Substitutions in a nanobody against DsbE

The target is the thiol:disulfide interchange protein DsbE from Sphaerotilaceae.

Target sequence: MPIASVPSADGAPVPLHDGKAKVTYVDFWASWCGPCRQSFPWMNRMQAKYGAQGLRIVAVNLDASRADAQAFLKEVPASVSLGFDPKGDSARRVGVRTIPSSVLLGPDGRVLMQHSGFRAEDEADLEARIAAALKTP

Starting nanobody, numbered sequentially along the chain: QVQLVESGGGLVQSGDSLRLSCTASGRTSSIYSMGWYRQAPGKRRELVADITDDGSTNYADSVKGRFTISRDNTKDTVYLQMNSLKPEDTAVYYCNAPLPGEFRAYWGKGTQVTVSS

The two are predicted to dock like this:
């Protein structure tokens, strides 16, 4: 199912189909999720590496409390776009059931890939999928 | 419904060791990660350590080298070996586990650890 928008830092929707991002990588996380911490250094590197080629990374927080999310972010720096969705509606719409989880979206908001968990051995395959999606006309 | 039961807390002296355990019961699917958090009076609950189903671990800087997390997947039990305890380790220790299909964690009721100087 295509997605038109993701939550933003202030809760307002951010459209995916603005004609600028070719590929959107959406990460779902919460402050109570210890393993969610592992993806942020990698996401920061991917945003820096592929941003000019049309990659947009959005890390969507699922905490009920914004203060908990903010405390996490003081310890785990994020240089990617942030979204906040305490009801979890955006995650459910893409079929995410657990966190950490991520989806790779095409320019029309269709899900190109869904990945559960985040482990160091996943980094190479996830990057290859991002690179391949960026090359598709 | 999942229930998490912690055990192993107590009152000890600085430099002592304790081993905490936490068992998850009532689940029908595998648990990706289990973790230990702690909360001292007047402070926010903070991560101590977590472990994934494949054995990958993460530790808070304040406990690295002193604490070891381990897991028995056949019993859905996570352990925290706490060596070289310090008074600043005094807190209620909570086990957590997220569940598939939910965007929240289940938490145990906690076990008190008190380290006297």
């Amino acid at each position: 199912m295509p997605i038109a928008s993701v939550p933003s830092a202030d809760g307002a929707p951010v459209p995916l189909h603005d004609g600028k991002a070719k590929v959107t990588y959406v990460d779902f996380w919460a402050s109570w999720c210890g393993p969610c911490r592992q993806s942020f250094p990698w996401m920061n590197r991917m945003q820096a590496k592929y941003g000019a080629q049309g990659l947009r990374i959005v890390a969507v927080n699922l905490d009920a409390s914004r203060a908990d999310a903010q405390a996490f972010l003081k310890e785990v720096p994020a240089s990617v776009s942030l979204g906040f969705d305490p009801k979890g509606d955006s995650a459910r719409r893409v079929g995410v059931r657990t966190i950490p989880s991520s989806v790779l979206l095409g320019p029309d908001g269709r899900v190109l890939m869904q990945h559960s968990g985040f482990r160091a051995e996943d980094e190479a395959d996830l990057e290859a999928r991002i690179a391949a999606a960026l090359k598709t006309p | 419904q999942v229930q998490l039961v912690e055990s192993g807390g107590g009152l000890v002296q600085s430099g002592d060791s304790l081993r905490l355990s936490c068992t998850a019961s009532g689940r029908t699917s595998s648990i990706y990660s289990m973790g230990w958090y702690r909360q001292a009076p007047g402070k926010r609950r903070e991560l101590v350590a977590d472990i994934t189903d494949d054995g990958s671990t993460n530790y808070a800087d304040s406990v690295k080298g002193r604490f070891t997390i381990s897991r028995d997947n056949t019993k859905d039990t996570v352990y925290l070996q706490m060596n070289s305890l310090k008074p600043e380790d005094t807190a209620v220790y909570y086990c957590n586990a997220p569940l598939p299909g939910e965007f929240r964690a289940y938490w145990g009721k906690g076990t008190q650890v008190t380290v006297s100087s």

All structures and binding effects here are computed estimates that have not been tested by experiment.

Round 1. Problem: S33L replaces the binder's CDR1 Ser33, which rests against target Pro35. Would the binder be predicted to hold on more firmly? Solution: Yes, more firmly, and this becomes the current lead. Leu33 still meets Pro35, whose nonpolar ring probably suits leucine better. Binder Tyr32 also shifts to lie against target Thr98 and hydrogen-bond to the target's Ile99 backbone, while binder Asp50 gains a hydrogen bond to the target's Gly34 backbone.

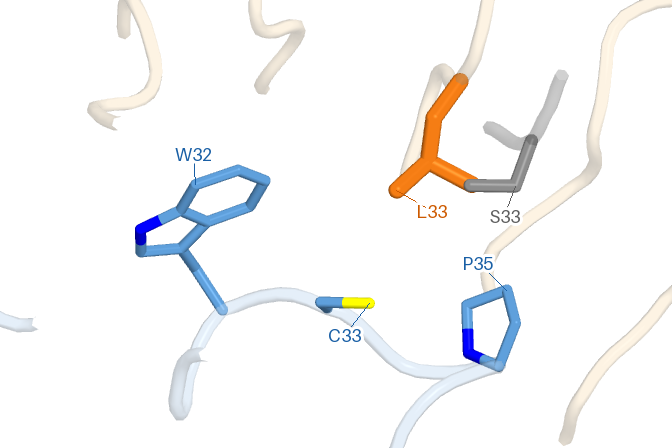
S33L near target Trp32, Cys33 and Pro35, with the old side chain gray, the new one orange and target residues blue. The close-ups each come from a single predicted structure, whose polar contacts are dashed; the description keeps to bonds found in a majority of the models.

Round 2. Problem: Y32F, N58Q and R104I come together. Binder Tyr32 contacts target Thr98 and Ile99, CDR2 Asn58 touches target Gly34 and hydrogen-bonds to Gln38, and CDR3 Arg104 grazes target Trp32. Do they sacrifice predicted binding strength? Solution: Yes, heavily, and no reliable binding pose emerges. Phenylalanine lacks the hydroxyl that probably bonds to Ile99, but the blame cannot be assigned to one substitution.

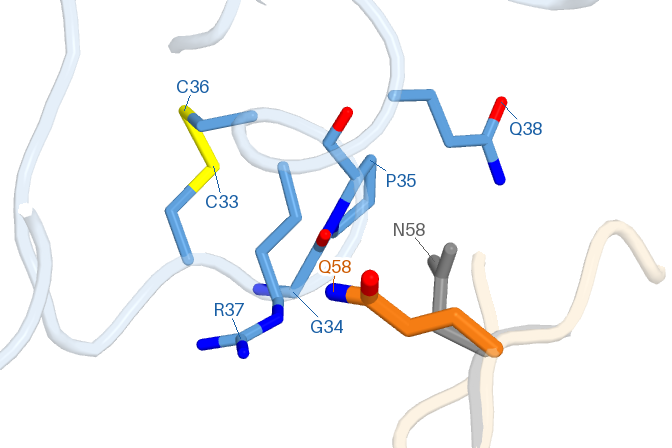
N58Q, laid onto the earlier design's pose, near target Gly34, Pro35 and Gln38.

Round 3. Problem: N58Q alone lengthens the binder side chain that meets target Gly34 and Gln38. Does it improve or worsen predicted binding? Solution: It worsens it greatly. Gln58 hydrogen-bonds to the Gly34 backbone instead of Gln38, and binder Asp50 no longer lies against Gly34. The extra methylene probably carries the amide past its original partner.

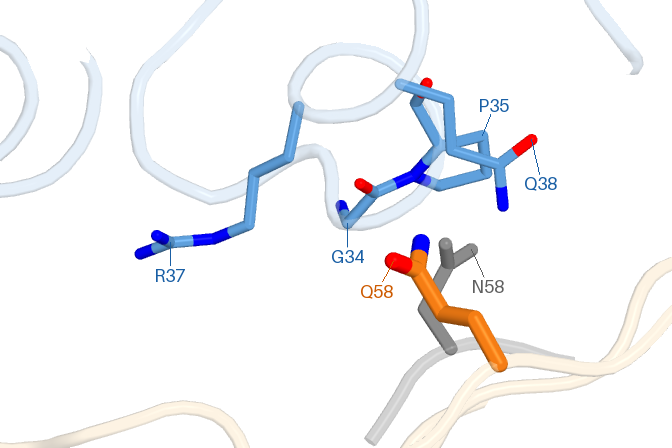
N58Q beside target Gly34, Pro35, Arg37 and Gln38.

Round 4. Problem: Y32T, D50Y and S56L are combined. Binder Tyr32 contacts target Thr98 and Ile99, while in CDR2, Asp50 hydrogen-bonds to target Gly34 and Ser56 skims target Arg119. Would the modelled grip be firmer? Solution: No, far less firm. Tyr50 covers Gly34 and Pro35 and hydrogen-bonds to target Gln38, and Leu56 leans on Arg119, but Thr32 makes no lasting contact. Losing the tyrosine at 32 may outweigh the gains, though this round cannot separate the effects.

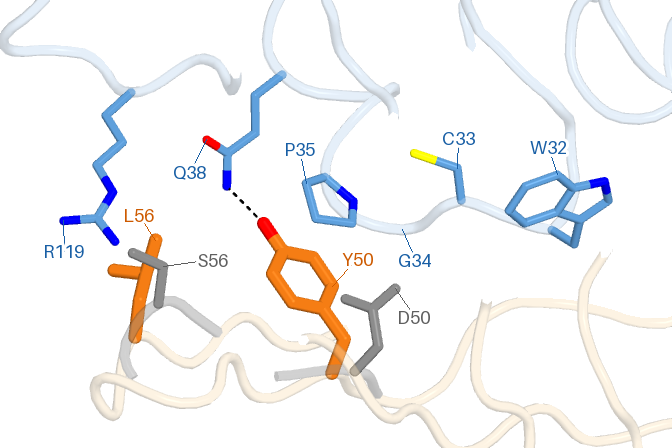
D50Y and S56L near target Gly34, Pro35, Gln38 and Arg119.

Round 5. Problem: R104F puts an aromatic ring in place of binder Arg104, which only brushes target Trp32. Does it cost predicted binding strength? Solution: Yes, a great deal, and the binder has no dependable pose. So faint an original contact does not explain the loss.

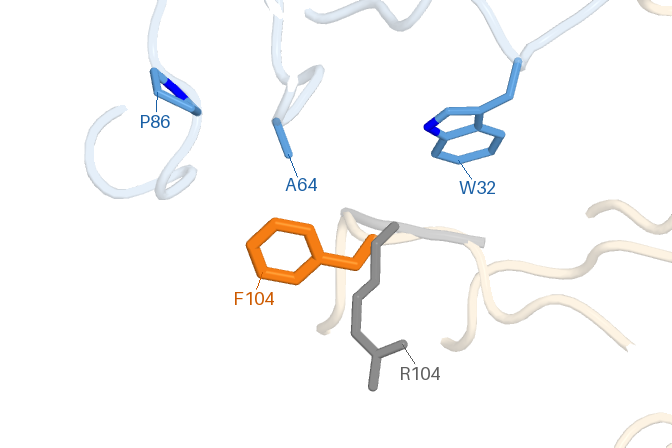
R104F with target Trp32, Ala64 and Pro86.

Round 6. Problem: S29F enlarges the binder's CDR1 Ser29, which has no stable contact with the target. Does predicted binding improve or worsen? Solution: Neither; it looks neutral, and the current lead stays. Phe29 also makes no lasting contact, so its ring presumably has nothing to bind.

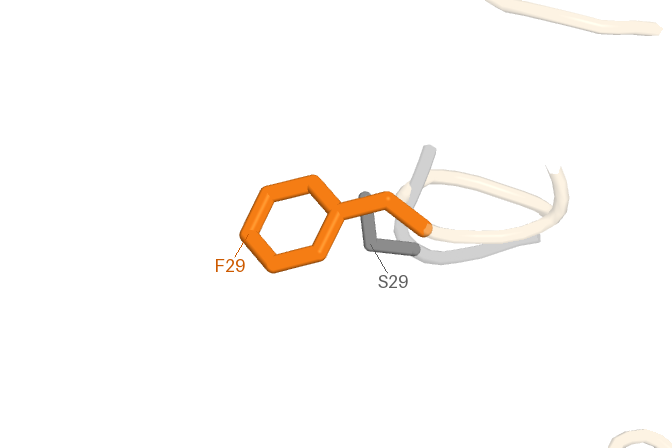
S29F, with no target residue close enough to draw.

Round 7. Problem: T57N changes the binder's CDR2 Thr57, which makes no consistent target contact. Would the binder be expected to hold more firmly? Solution: No, about as firmly as before, and the substitution is not kept. Asn57 also stays clear of the target, which probably makes this polar exchange unimportant.

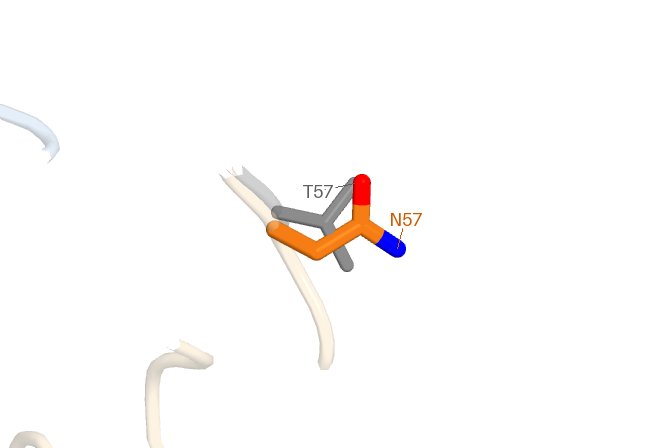
T57N, with no target residue near enough to show.

Round 8. Problem: P100S replaces the binder's CDR3 Pro100, which sits against target Arg97 and Thr98. Does it sacrifice predicted strength? Solution: No, strength improves, and P100S joins S33L in the current lead. Ser100 only grazes those residues, but binder Asn96 now hydrogen-bonds to the backbone of target Trp32, and binder Trp107 rests against that tryptophan. Binder Asn58 loses its touch on target Gly34. Removing the rigid proline may let CDR3 settle better.

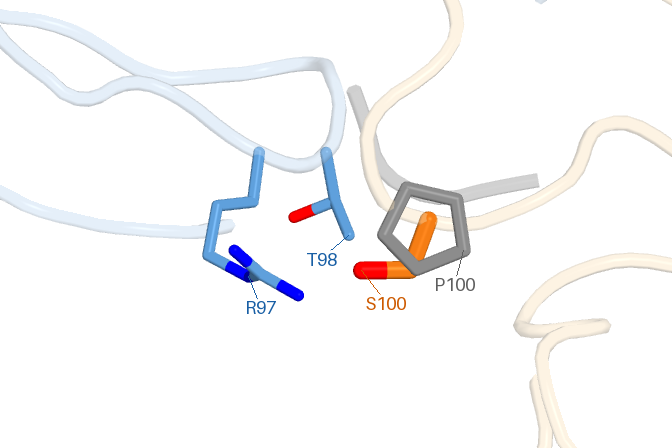
P100S beside target Arg97 and Thr98.

Round 9. Problem: R104F is tried with Ser100 in place, where binder Arg104 still just brushes target Trp32. Is the modelled binding better or worse? Solution: Much worse. Phe104 makes equally little contact, and although binder Leu33 reaches Trp32, binder Asn96 loses its hydrogen bond there. The effect may be indirect, through the shape of CDR3.

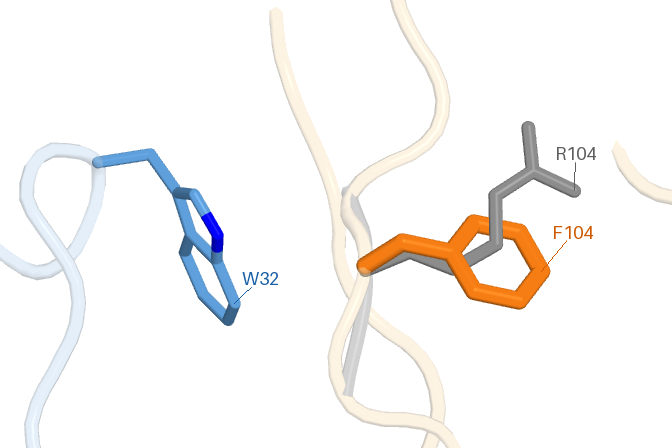
R104F next to target Trp32.

Round 10. Problem: L33S returns binder Leu33, which lies on target Pro35, to serine. Would the predicted hold be firmer? Solution: No, much less firm. Ser33 still touches Pro35, but binder Tyr32 leaves target Thr98 and Ile99, and binder Asp50 loses its hydrogen bond to target Gly34. This mirrors round 1, suggesting that leucine helps position its neighbors.

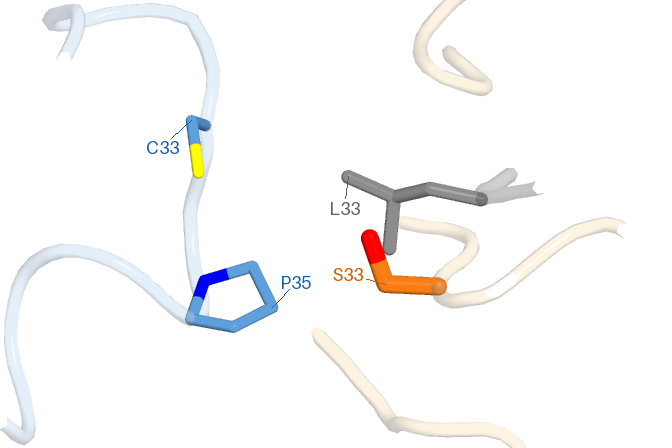
L33S near target Cys33 and Pro35.

Round 11. Problem: S100G removes the side chain of binder Ser100, in light contact with target Arg97 and Thr98. Is predicted strength sacrificed? Solution: Yes, severely, and the model finds no convincing pose. Beside binder Gly101, a second glycine may leave the loop too flexible.

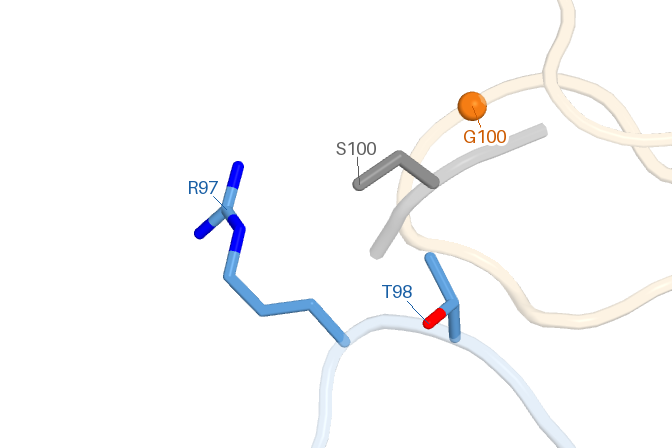
S100G, laid onto the earlier design's pose, with target Arg97 and Thr98.

Round 12. Problem: G101S adds a side chain to the binder's CDR3 Gly101, whose backbone hydrogen-bonds to that of target Arg97. Does this help or harm predicted binding? Solution: It harms it greatly, leaving no reliable pose. The close backbone pairing may need glycine's small size or its unusual backbone angles.

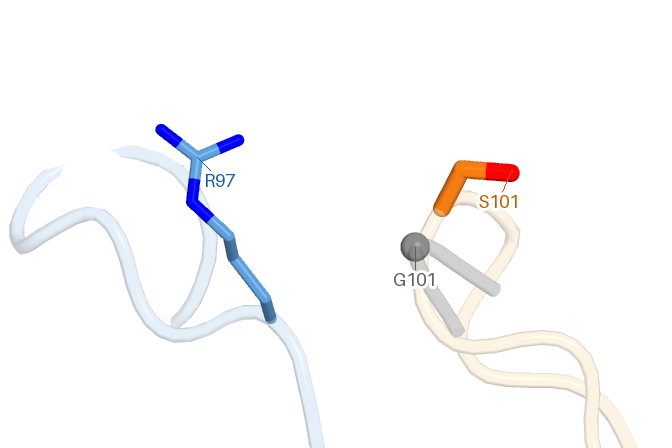
G101S beside target Arg97.

Round 13. Problem: L99F, S100M and E102R alter the binder's CDR3. Leu99, Ser100 and Glu102 all graze target Arg97, and Ser100 also skims target Thr98. Would the binder be predicted to hold tighter? Solution: No, far more weakly, with no trustworthy pose. Added bulk could crowd the loop, and the new arginine could repel Arg97, but neither cause is isolated.

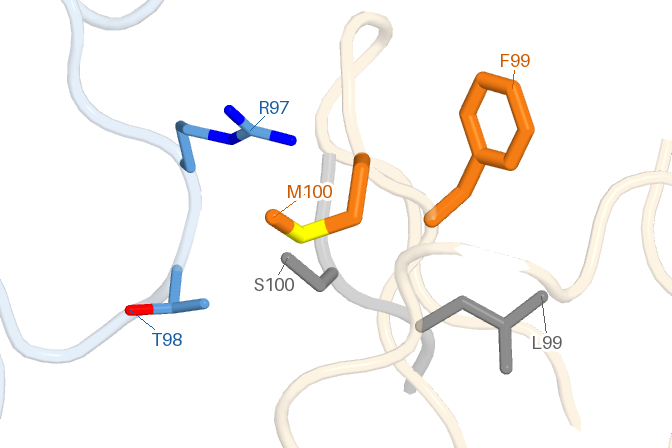
S100M and L99F near target Arg97 and Thr98.

Round 14. Problem: S100T adds a methyl group to binder Ser100, which lightly touches target Arg97 and Thr98. Does it give up computed binding strength? Solution: Yes, strength falls. Thr100 presses more closely on both, but binder Asn96 loses its hydrogen bond to target Trp32, and binder Phe103 loses target Arg92. As with proline, closer contact here may come at the expense of the loop's overall fit.

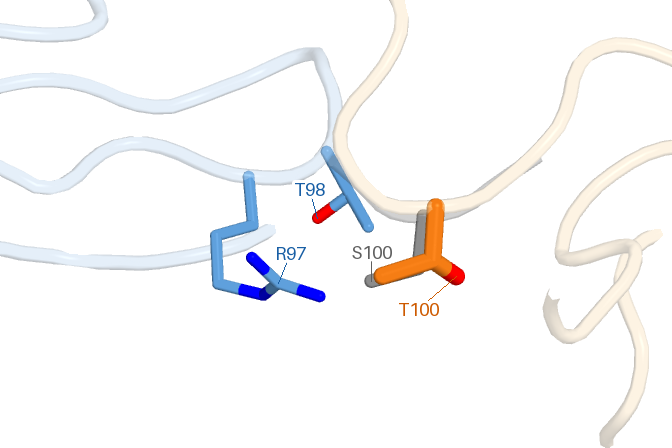
S100T against target Arg97 and Thr98.

Round 15. Problem: F103V shrinks the binder's CDR3 Phe103, which nestles among target Leu62, Ala91, Arg92, Val96, Arg97 and Ile99. Does predicted binding improve or worsen? Solution: It worsens. Val103 reaches only target Gly88, and binder Asn96 loses its bond to target Trp32. Valine is probably too short to fill this largely nonpolar pocket.

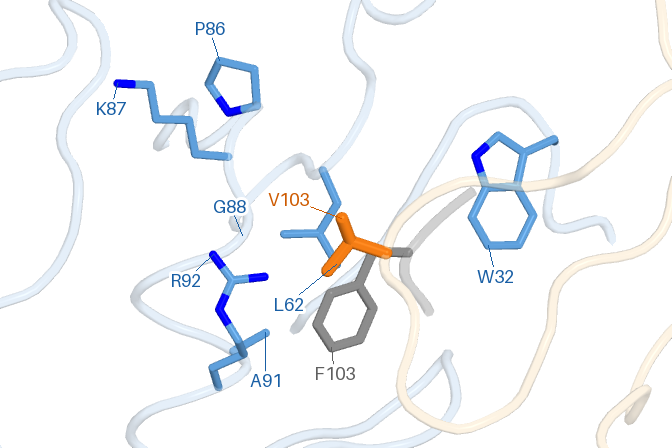
F103V with target Leu62, Gly88, Ala91 and Arg92.

Round 16. Problem: D50Y, S56P and R104F come together. Binder Asp50 hydrogen-bonds to the target's Gly34 backbone and touches Pro35, binder Ser56 skims target Arg119, and binder Arg104 brushes target Trp32. Would the modelled hold be firmer? Solution: Yes, firmer, and all three enter the current lead. Tyr50 lies across Gly34 and Pro35, Pro56 rests on Arg119, and binder Leu33 gains target Cys33, while Phe104 still only grazes Trp32. Broader nonpolar contact may explain the gain. R104F was predicted to be harmful alone, so it may be helpful or merely tolerated in this company.

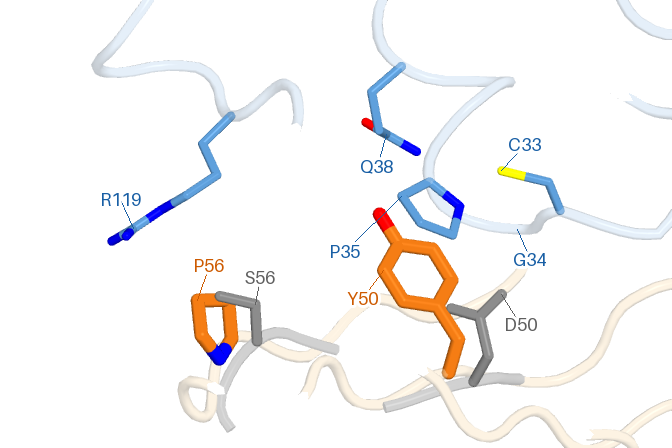
D50Y and S56P near target Gly34, Pro35 and Arg119.

Round 17. Problem: Y32H, D54E and F104E are combined. Binder Tyr32 contacts target Thr98 and Ile99, CDR2 Asp54 forms a salt bridge with target Arg119, and binder Phe104 grazes target Trp32. Do they sacrifice predicted strength? Solution: Yes, greatly, and no credible pose remains. Histidine may fall short of Ile99, and the longer glutamate at 54 may misplace its charge, but the individual effects are unknown.

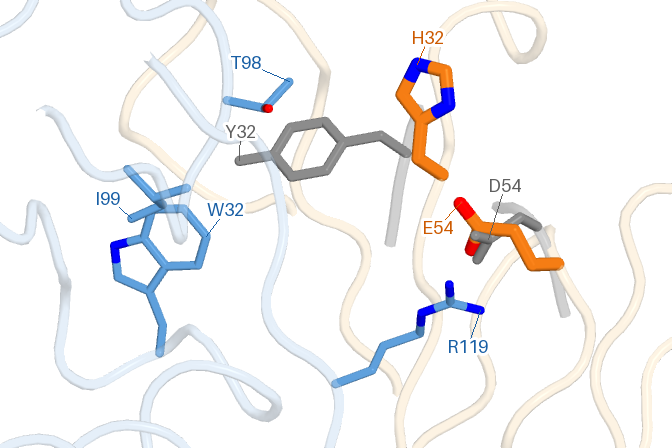
Y32H and D54E near target Thr98, Ile99 and Arg119.

Round 18. Problem: Y50D returns binder Tyr50, which covers target Gly34 and Pro35, to aspartate. Does it improve or worsen predicted binding? Solution: It worsens it greatly. Asp50 hydrogen-bonds to the Gly34 backbone, but binder Asp54 loses its salt bridge with target Arg119, and binder Asn96 its bond to target Trp32. Tyrosine therefore matters alongside Pro56 and Phe104, probably because its ring steadies the whole pose.

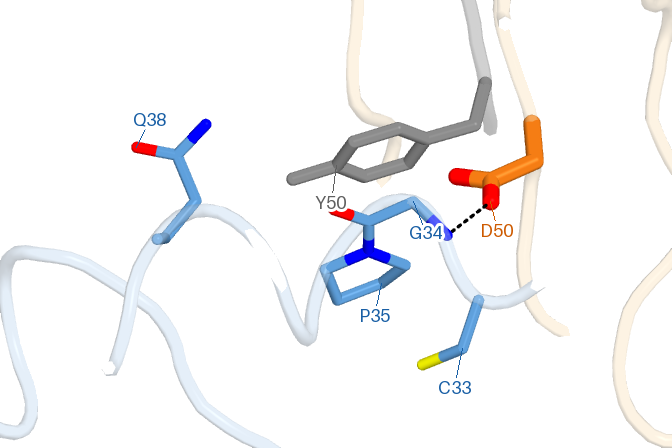
Y50D beside target Cys33, Gly34, Pro35 and Gln38.

The best design comes from round 16 and carries S33L, D50Y, S56P, P100S and R104F. It has a confidently modelled interface and is predicted to bind far better than the starting nanobody.

Final sequence: QVQLVESGGGLVQSGDSLRLSCTASGRTSSIYLMGWYRQAPGKRRELVAYITDDGPTNYADSVKGRFTISRDNTKDTVYLQMNSLKPEDTAVYYCNAPLSGEFFAYWGKGTQVTVSS

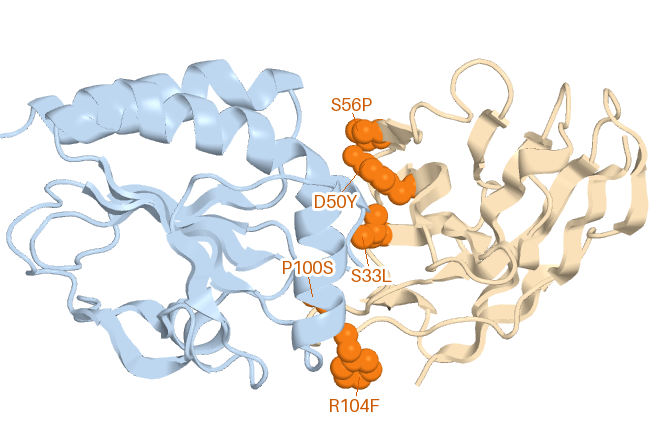
The whole final complex, with the target pale blue, the binder pale orange and the side chains that differ from the start as orange spheres.

Against DsbE, the predictions favor covering the target's Cys33, Gly34 and Pro35 with leucine at binder position 33 and tyrosine at 50. They also favor a large hydrophobic side chain, phenylalanine, at binder 103, in the pocket formed by target Leu62, Ala91, Arg92, Val96 and Ile99. Target Trp32 is held by binder Pro98 and Ala105, with hydrogen bonds to its backbone from binder Tyr37 and Asn96. Target Arg119 meets an acid, binder Asp54, with binder Pro56 alongside.

The predictions further favor serine at binder 100 and glycine at 101, whose backbone pairs with target Arg97. Binder Tyr32, which bonds to target Ile99, looks worth keeping, although it was replaced only in combinations. They disfavor shrinking binder 33 or 103, lengthening Asn58 to glutamine, putting glycine or threonine at 100, and introducing Phe104 by itself. The substitutions tried at binder 29 and 57, which make no lasting contact with the target, offer no predicted gain.